Engineer: The target is a glutaredoxin family protein from Gammaproteobacteria: MYPKFYVYSKRGCHLCEELIEQLIEFLNSRAKIEIIDIESSKDLLNKYHADIPVVTFNDKEIFKHFFNKDITEQVLESFNQ

The starting nanobody, numbered sequentially along its chain, is: QVQLVESGGGLVQPGGSLRLSCAASGFTDTIFAMGWFRQDPGKEREFVAALSWFFGRTAYADSVKGRFTISRDNAKNTLYLQMNNPKPEDTAVYYCARSDYTTRLGREELYDYWGQGTQVTVSS

Computed backbone of the complex, before any changes:
């Protein structure tokens, strides 16, 4: 099974693009990253507009706003065990 | 299977215009960049323009700024290059390319998927 991180984002979110950029570089192809566009539904926008970027793994938020290298590494290590 | 298919190349007069298209199919990732590179025989391939698909950020080579415009149609999964006021120096094979990275848009080595290219010839 291949690990996949989801990042709740929207167009024009510079903080989101920066976080995703750092996540791509750290993961170095060891996991997939998928954007969830919060503008795709009213429910997502209402829930997340003040919180993005939010990173989830296995449907749980693991961190938000800024890239967290330590948490990302812990998640990846636990997945590979 | 993944595929990039360029179209729209051909002969154009200096000062005219031409629009290149690149249709993408078979890709499943949501984070990516797409761009245009060009090459004449015997020369190194050079960056022309690229964009970060979701975020909309663009980059251009200095030699084409103000003359070429990169854009996309998300519904058609198609990248465009509008070439206005082309010069004889713009004569080249133009390649569409896609990267799984959205950063460093001009870094050729980050692009893993390439089209077959389309010839653009600007008459002198």
């Amino acid at each position: 099974m291949y690990p996949k991180f989801y990042v709740y984002s929207k167009r024009g979110c510079h903080l989101c693009e920066e976080l995703i950029e750092q996540l791509i570089e750290f993961l170095n192809s060891r996991a997939k990253i998928e954007i969830i566009d919060i503008e795709s539904s009213k429910d997502l926008l209402n829930k997340y507009h003040a919180d993005i970027p939010v990173v989830t793994f296995n449907d749980k938020e693991i961190f938000k706003h800024f890239f967290n290298k330590d948490i990302t590494e812990q998640v990846l290590e636990s997945f590979n065990q | 299977q993944v595929q990039l298919v360029e179209s729209g190349g051909g002969l154009v007069q200096p000062g005219g215009s031409l629009r290149l298209s690149c249709a993408a199919s078979g890709f499943t990732d949501t984070i990516f960049a797409m761009g245009w590179f060009r090459q004449d025989p015997g020369k190194e391939r050079e960056f022309v323009a690229a964009l970060s698909w979701f975020f909309g950020r663009t980059a251009y080579a200095d030699s084409v700024k103000g003359r070429f415009t990169i854009s996309r149609d998300n519904a058609k999964n198609t990248l465009y290059l509008q070439m206005n006021n082309p010069k004889p120096e713009d004569t080249a094979v133009y390649y569409c390319a896609r990267s799984d990275y959205t950063t460093r848009l001009g870094r050729e080595e980050l692009y893993d998927y390439w089209g077959q290219g389309t010839q653009v010839t600007v008459s002198s």

Analyst: All structures and binding effects here are computed predictions rather than measurements.

Engineer: The first candidate combines F54D and F55D in CDR2. Phe54 lies against the target's Ser9, Lys10, Arg11, Ile35 and Asp37, with a backbone hydrogen bond to Arg11; Phe55 covers its Cys16, Glu17, Ile20 and Ile35. Is the target predicted to be held more firmly?

Analyst: No, less firmly, and no reliable pose emerges. Aspartates probably suit this partly hydrophobic, partly acidic surface poorly, though their effects can't be separated.

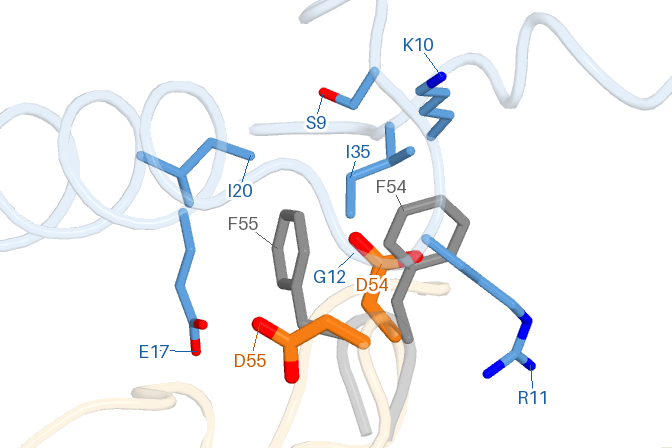
F54D and F55D overlaid on the earlier pose near target Arg11, Glu17 and Ile35, with old side chains gray, new ones orange and target residues blue. Each close-up shows one of several predicted models, with close polar atoms joined by dashes; the text goes by what most predictions agree on, which may be fewer bonds.

Engineer: Arg57 in CDR2 forms a salt bridge with target Glu17. Does R57L favour or disfavour binding?

Analyst: It is predicted to disfavour binding, leaving the pose uncertain. Leucine presumably fails to give that carboxylate a polar partner.

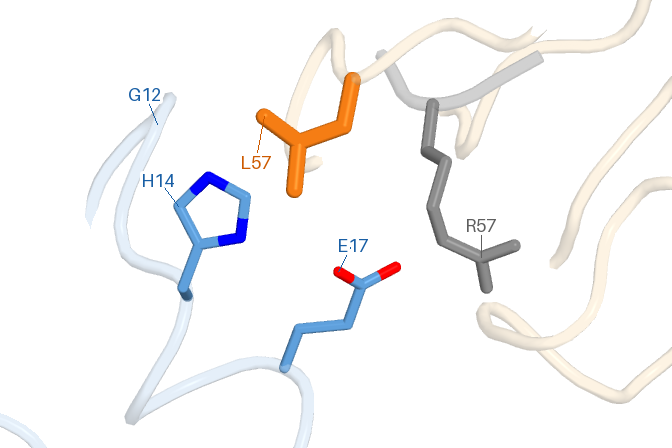
R57L beside target His14 and Glu17.

Engineer: Evaluate F54Y with F55M, replacing the phenylalanines that span the target's surface from Ser9 to Ile20 and reach Ile35.

Analyst: Predicted affinity decreases, with no dependable placement. Even these milder substitutions may disturb a close fit, but either could be responsible.

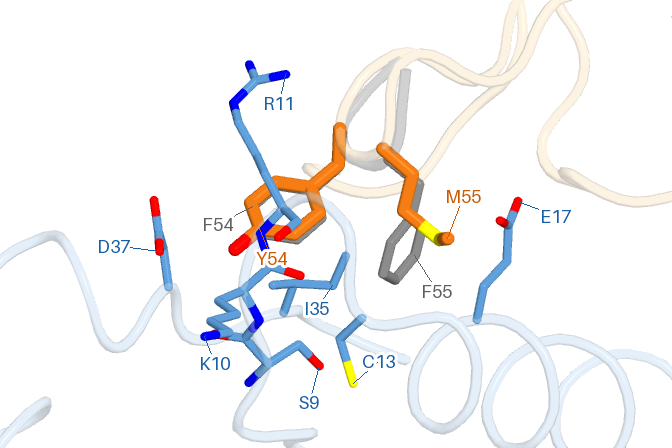
F54Y and F55M overlaid on the earlier pose near target Arg11, Glu17 and Ile35.

Engineer: Thr102 in CDR3 only grazes target Glu17. True or false: with T102S, predicted binding falls below the incumbent's.

Analyst: True, and the model can't settle on a pose. So faint a contact hardly explains this, although the lost methyl group may matter for packing.

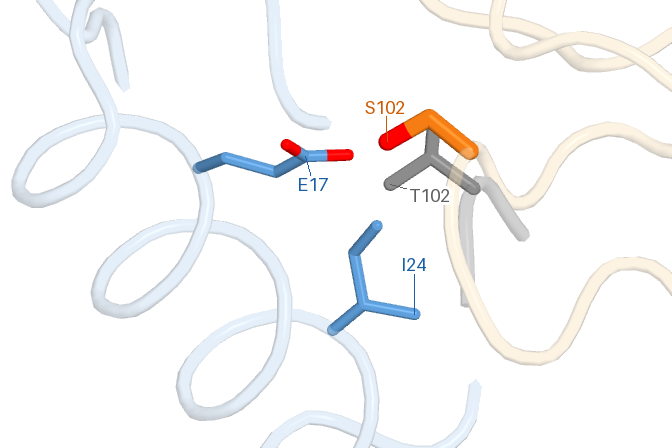
T102S near target Glu17 and Ile24.

Engineer: Thr30 in CDR1 hydrogen-bonds to the backbone of target Ile35, and Ser52 in CDR2 to target Glu17. Do T30R and S52A together tighten the predicted grip?

Analyst: No, they loosen it, and the binding arrangement is unresolved. Removing both hydroxyls plausibly costs those bonds, but neither mutation can be blamed alone.

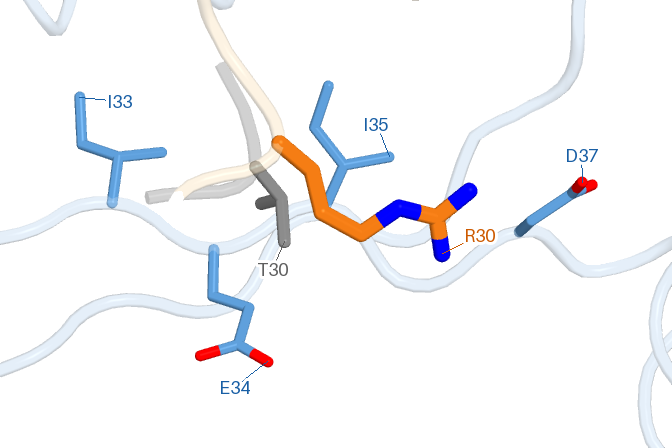
T30R near target Glu34 and Ile35.

Engineer: Phe32 in CDR1 has no lasting target contact, while Thr103 in CDR3 rests on target Glu21. Comment on F32L with T103R.

Analyst: The pair strongly favours predicted binding and becomes the incumbent. Leu32 meets target Ile24 and Ile35, and Arg103 keeps the Glu21 contact. Binder Arg57 gains packing on Glu17, while binder Ile31 leaves target Ile20, Ile33 and Ile35. Rearranged hydrophobic packing and positive charge beside an acidic helix could both contribute.

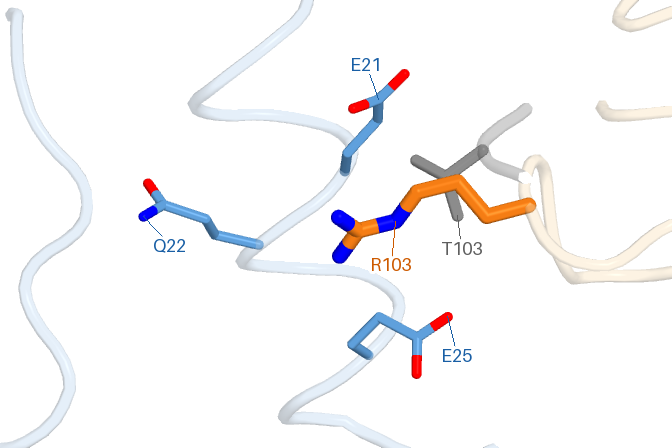
T103R near target Glu21, Gln22 and Glu25.

Engineer: In this new incumbent, Asp29 in CDR1 just brushes target Lys32. What does D29S do to affinity?

Analyst: Predicted affinity decreases. Ser29 makes no persistent contact, and binder Arg57 loses its packing on target Glu17, although binder Thr102 gains a hydrogen bond to Glu21. The negative charge may help near lysine even without close contact.

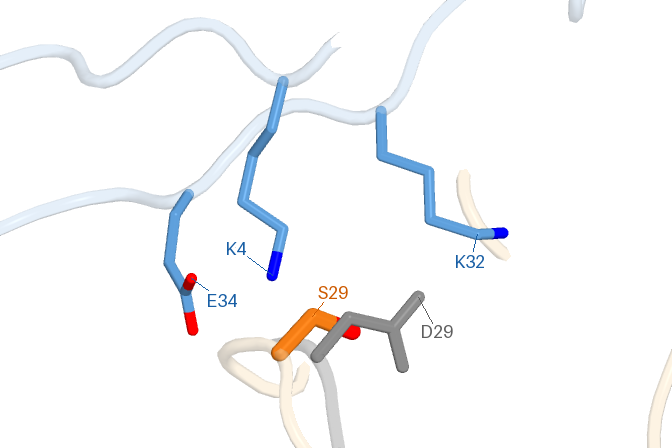
D29S near target Lys4, Lys32 and Glu34.

Engineer: Tyr101 in CDR3 lies on target Ile24 and Glu25 and hydrogen-bonds to Asn28. True or false: Y101S is expected to bind less well than the incumbent.

Analyst: True. Ser101 has no stable contact with the target. It keeps a hydroxyl but is probably too short to reach the helix that the ring covered.

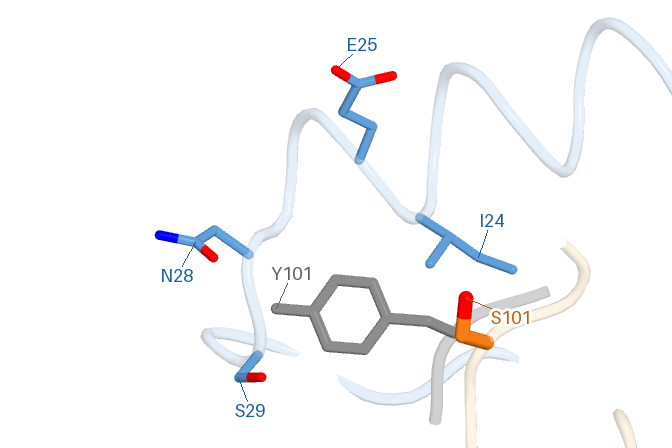
Y101S near target Ile24, Glu25 and Asn28.

Engineer: Does Y101K, replacing that same ring on target Ile24, Glu25 and Asn28, give a firmer predicted hold?

Analyst: No, a weaker one. Lys101 only skims target Ile24 and Ser29, and a new hydrogen bond from binder Thr30 to the backbone of target Ile33 doesn't compensate. Length and charge apparently cannot replace tyrosine's broad face.

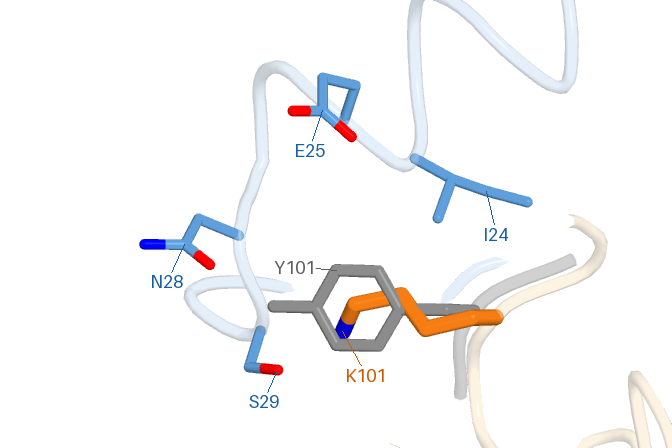
Y101K near target Ile24, Glu25 and Ser29.

Engineer: Return to Asp29 and its light touch on target Lys32. Does D29E help or hinder?

Analyst: It disfavours binding in the prediction. Glu29 keeps the charge and lies against Lys32, so the contacts don't explain the decline.

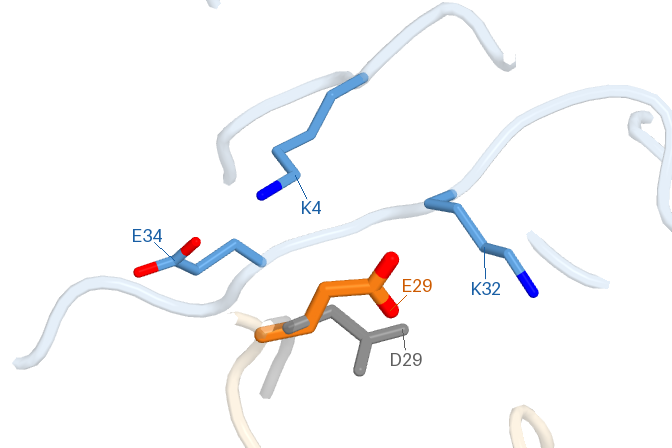
D29E near target Lys4, Lys32 and Glu34.

Engineer: Leu32 sits against target Ile24 and Ile35. Evaluate L32W.

Analyst: There is no discernible effect on predicted affinity, so leucine stays. Trp32 also reaches target Ile20 and Ile33. Binder Ser52 and Thr102 gain hydrogen bonds to target Glu17 and binder Tyr101 meets Glu21, while Arg57 loses packing on Glu17. The patch seems to accommodate a larger side chain without rewarding it.

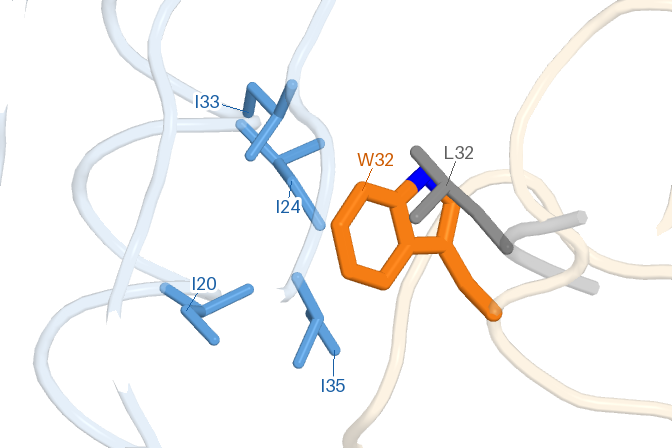
L32W among target Ile20, Ile24, Ile33 and Ile35.

Engineer: Thr102 now rests on target Ile24. True or false: T102I weakens predicted binding.

Analyst: False; it improves, and this candidate becomes the incumbent. Ile102 contacts target Ile20, Glu21 and Ile24, and binder Arg103 gains a salt bridge to Glu18. Together with the setback for serine, this suggests that the helix face rewards nonpolar bulk here.

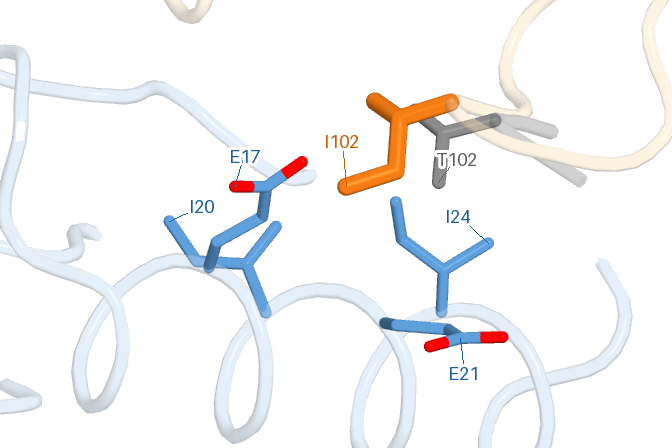
T102I near target Ile20, Glu21 and Ile24.

Engineer: Thr30 now hydrogen-bonds to target Glu34. Is the target held more firmly with T30S?

Analyst: Yes, the predicted hold is firmer, and the mutation is carried forward. Ser30 preserves that bond, and neighbouring Asp29 forms a salt bridge with target Lys32. Dropping the methyl may let CDR1 settle better against the strand.

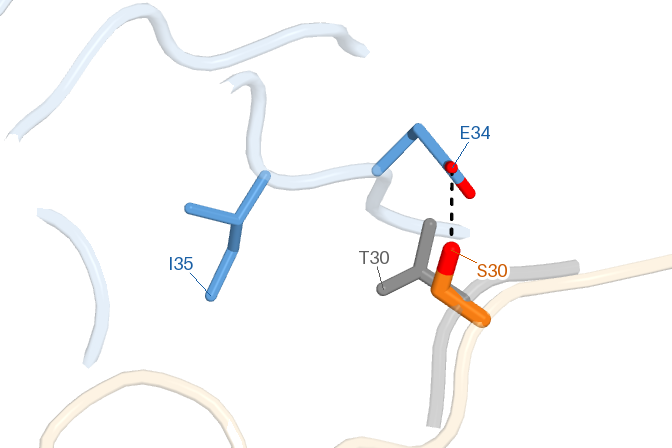
T30S beside target Glu34 and Ile35.

Engineer: Phe55 covers target Cys16, Glu17 and Ile20 in the incumbent. Comment on F55A.

Analyst: It strongly disfavours predicted binding, and no trustworthy pose remains. A methyl group probably leaves the space under the ring unfilled, and this time the loss belongs to position 55 alone.

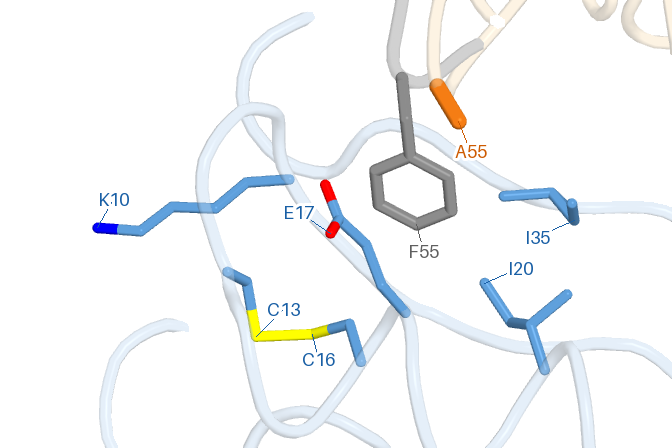
F55A near target Cys16, Glu17 and Ile20.

Engineer: Evaluate S30R, which replaces the hydroxyl bonded to target Glu34.

Analyst: Expected affinity decreases. Arg30 leans on Glu34 with neither a hydrogen bond nor a salt bridge. Opposite charges are apparently not enough when the geometry suits a short side chain.

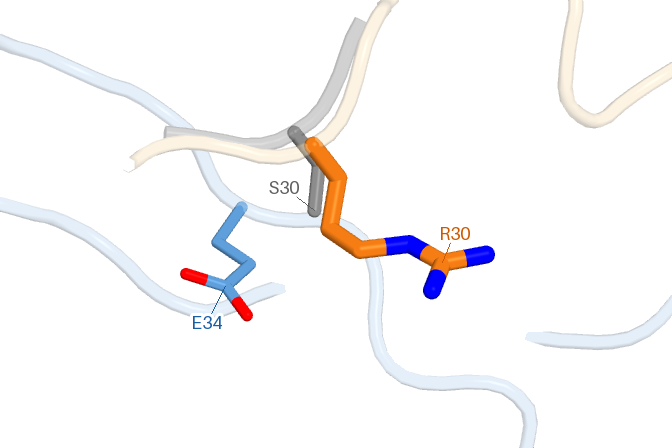
S30R beside target Glu34.

Engineer: Asp29 now has its salt bridge with target Lys32. True or false: D29S in this background lowers predicted binding.

Analyst: False; it is about equal, and aspartate stays. Ser29 lightly touches target Lys4 and Glu34. The same mutation hurt earlier, so its cost seems to depend on the surrounding interface; the contacts don't show why.

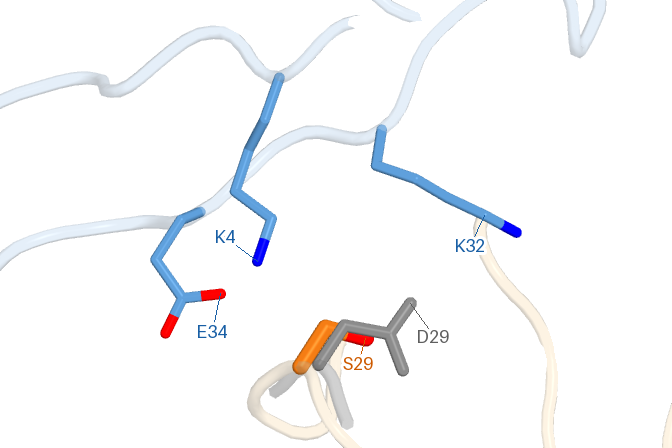
D29S near target Lys4, Lys32 and Glu34.

Engineer: Arg57 hydrogen-bonds to target His14 and both packs against and forms a salt bridge with Glu17. Does R57N give a firmer predicted hold?

Analyst: No, about as firm, so the incumbent stands. Asn57 hydrogen-bonds to Glu17. Given the decline with leucine, albeit in an earlier background, a polar partner may matter more than charge.

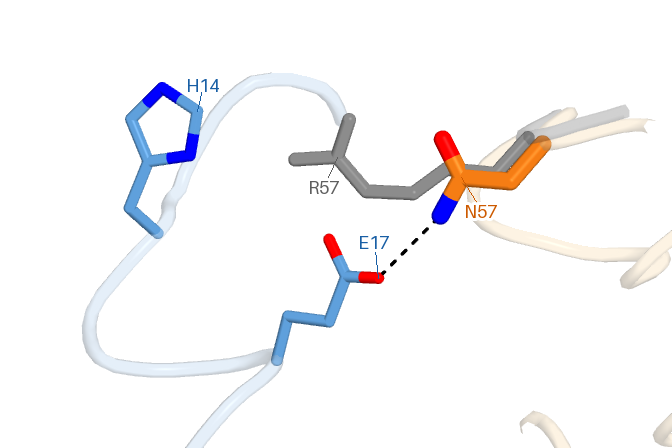
R57N beside target His14 and Glu17.

Engineer: Does F55W, enlarging the ring on target Cys16, Glu17 and Ile20, favour or disfavour binding?

Analyst: It disfavours predicted binding by a wide margin. Trp55 keeps Glu17 and Ile20 and reaches Ile35, but loses Cys16, while binder Ile102 comes off Ile20. In CDR1, Thr28 gains a backbone hydrogen bond to target Lys4, and Asp29 and Ser30 pack against Lys32 and Glu34. The larger ring probably shifts the binder out of its best fit.

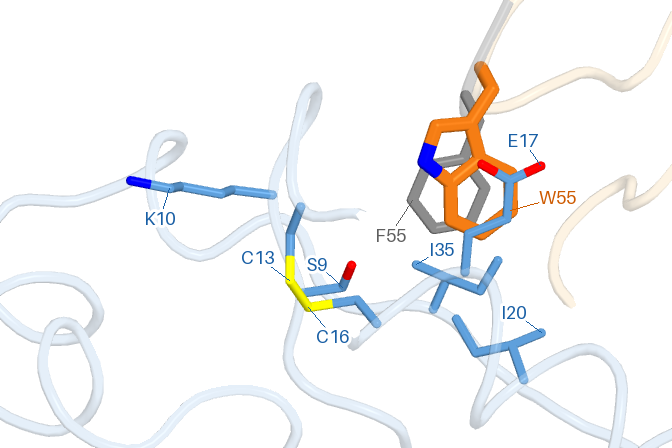
F55W near target Cys16, Glu17, Ile20 and Ile35.

Engineer: Which design comes out best overall?

Analyst: The one carrying T30S, F32L, T102I and T103R. It is predicted to bind far better than the start, with a confidently modelled interface: QVQLVESGGGLVQPGGSLRLSCAASGFTDSILAMGWFRQDPGKEREFVAALSWFFGRTAYADSVKGRFTISRDNAKNTLYLQMNNPKPEDTAVYYCARSDYIRRLGREELYDYWGQGTQVTVSS

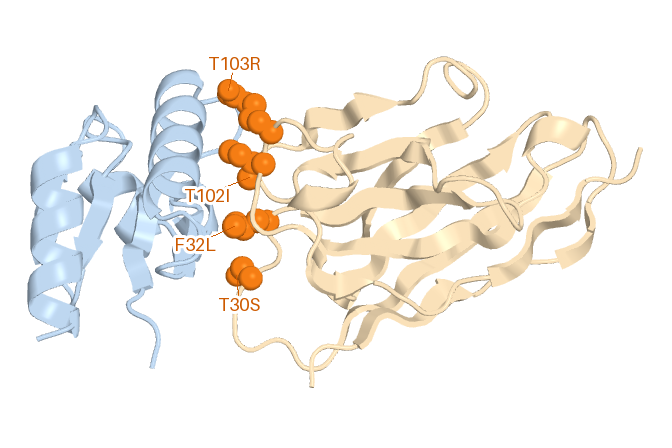
The final complex, with the target pale blue, the binder pale orange and side chains that differ from the start as orange spheres.

Engineer: What does this target want from a binder?

Analyst: The predictions favour well-fitted nonpolar side chains over the target's Ile20, Ile24 and Ile35. On the binder, that means phenylalanine at 55, isoleucine at 102, tyrosine at 101, and leucine or equally tryptophan at 32. Phe54 covers the target's Ser9 to Arg11 stretch, though it was never changed alone.

Around that core, they favour polar partners for the target's glutamates. Binder Arg103 forms salt bridges with Glu17 and Glu18, and Arg104 with Glu25, although neither arginine's contribution was isolated. Arginine or asparagine at 57 serves Glu17, and serine at 30 suits Glu34. Asp29 pairs with target Lys32 but appears replaceable by serine in the final design.

The predictions argue against alanine or tryptophan at 55, serine or lysine at 101, serine at 102, leucine at 57, arginine at 30 and glutamate at 29. Extra contacts or complementary charge alone don't ensure better predicted binding; the side chain also has to fit.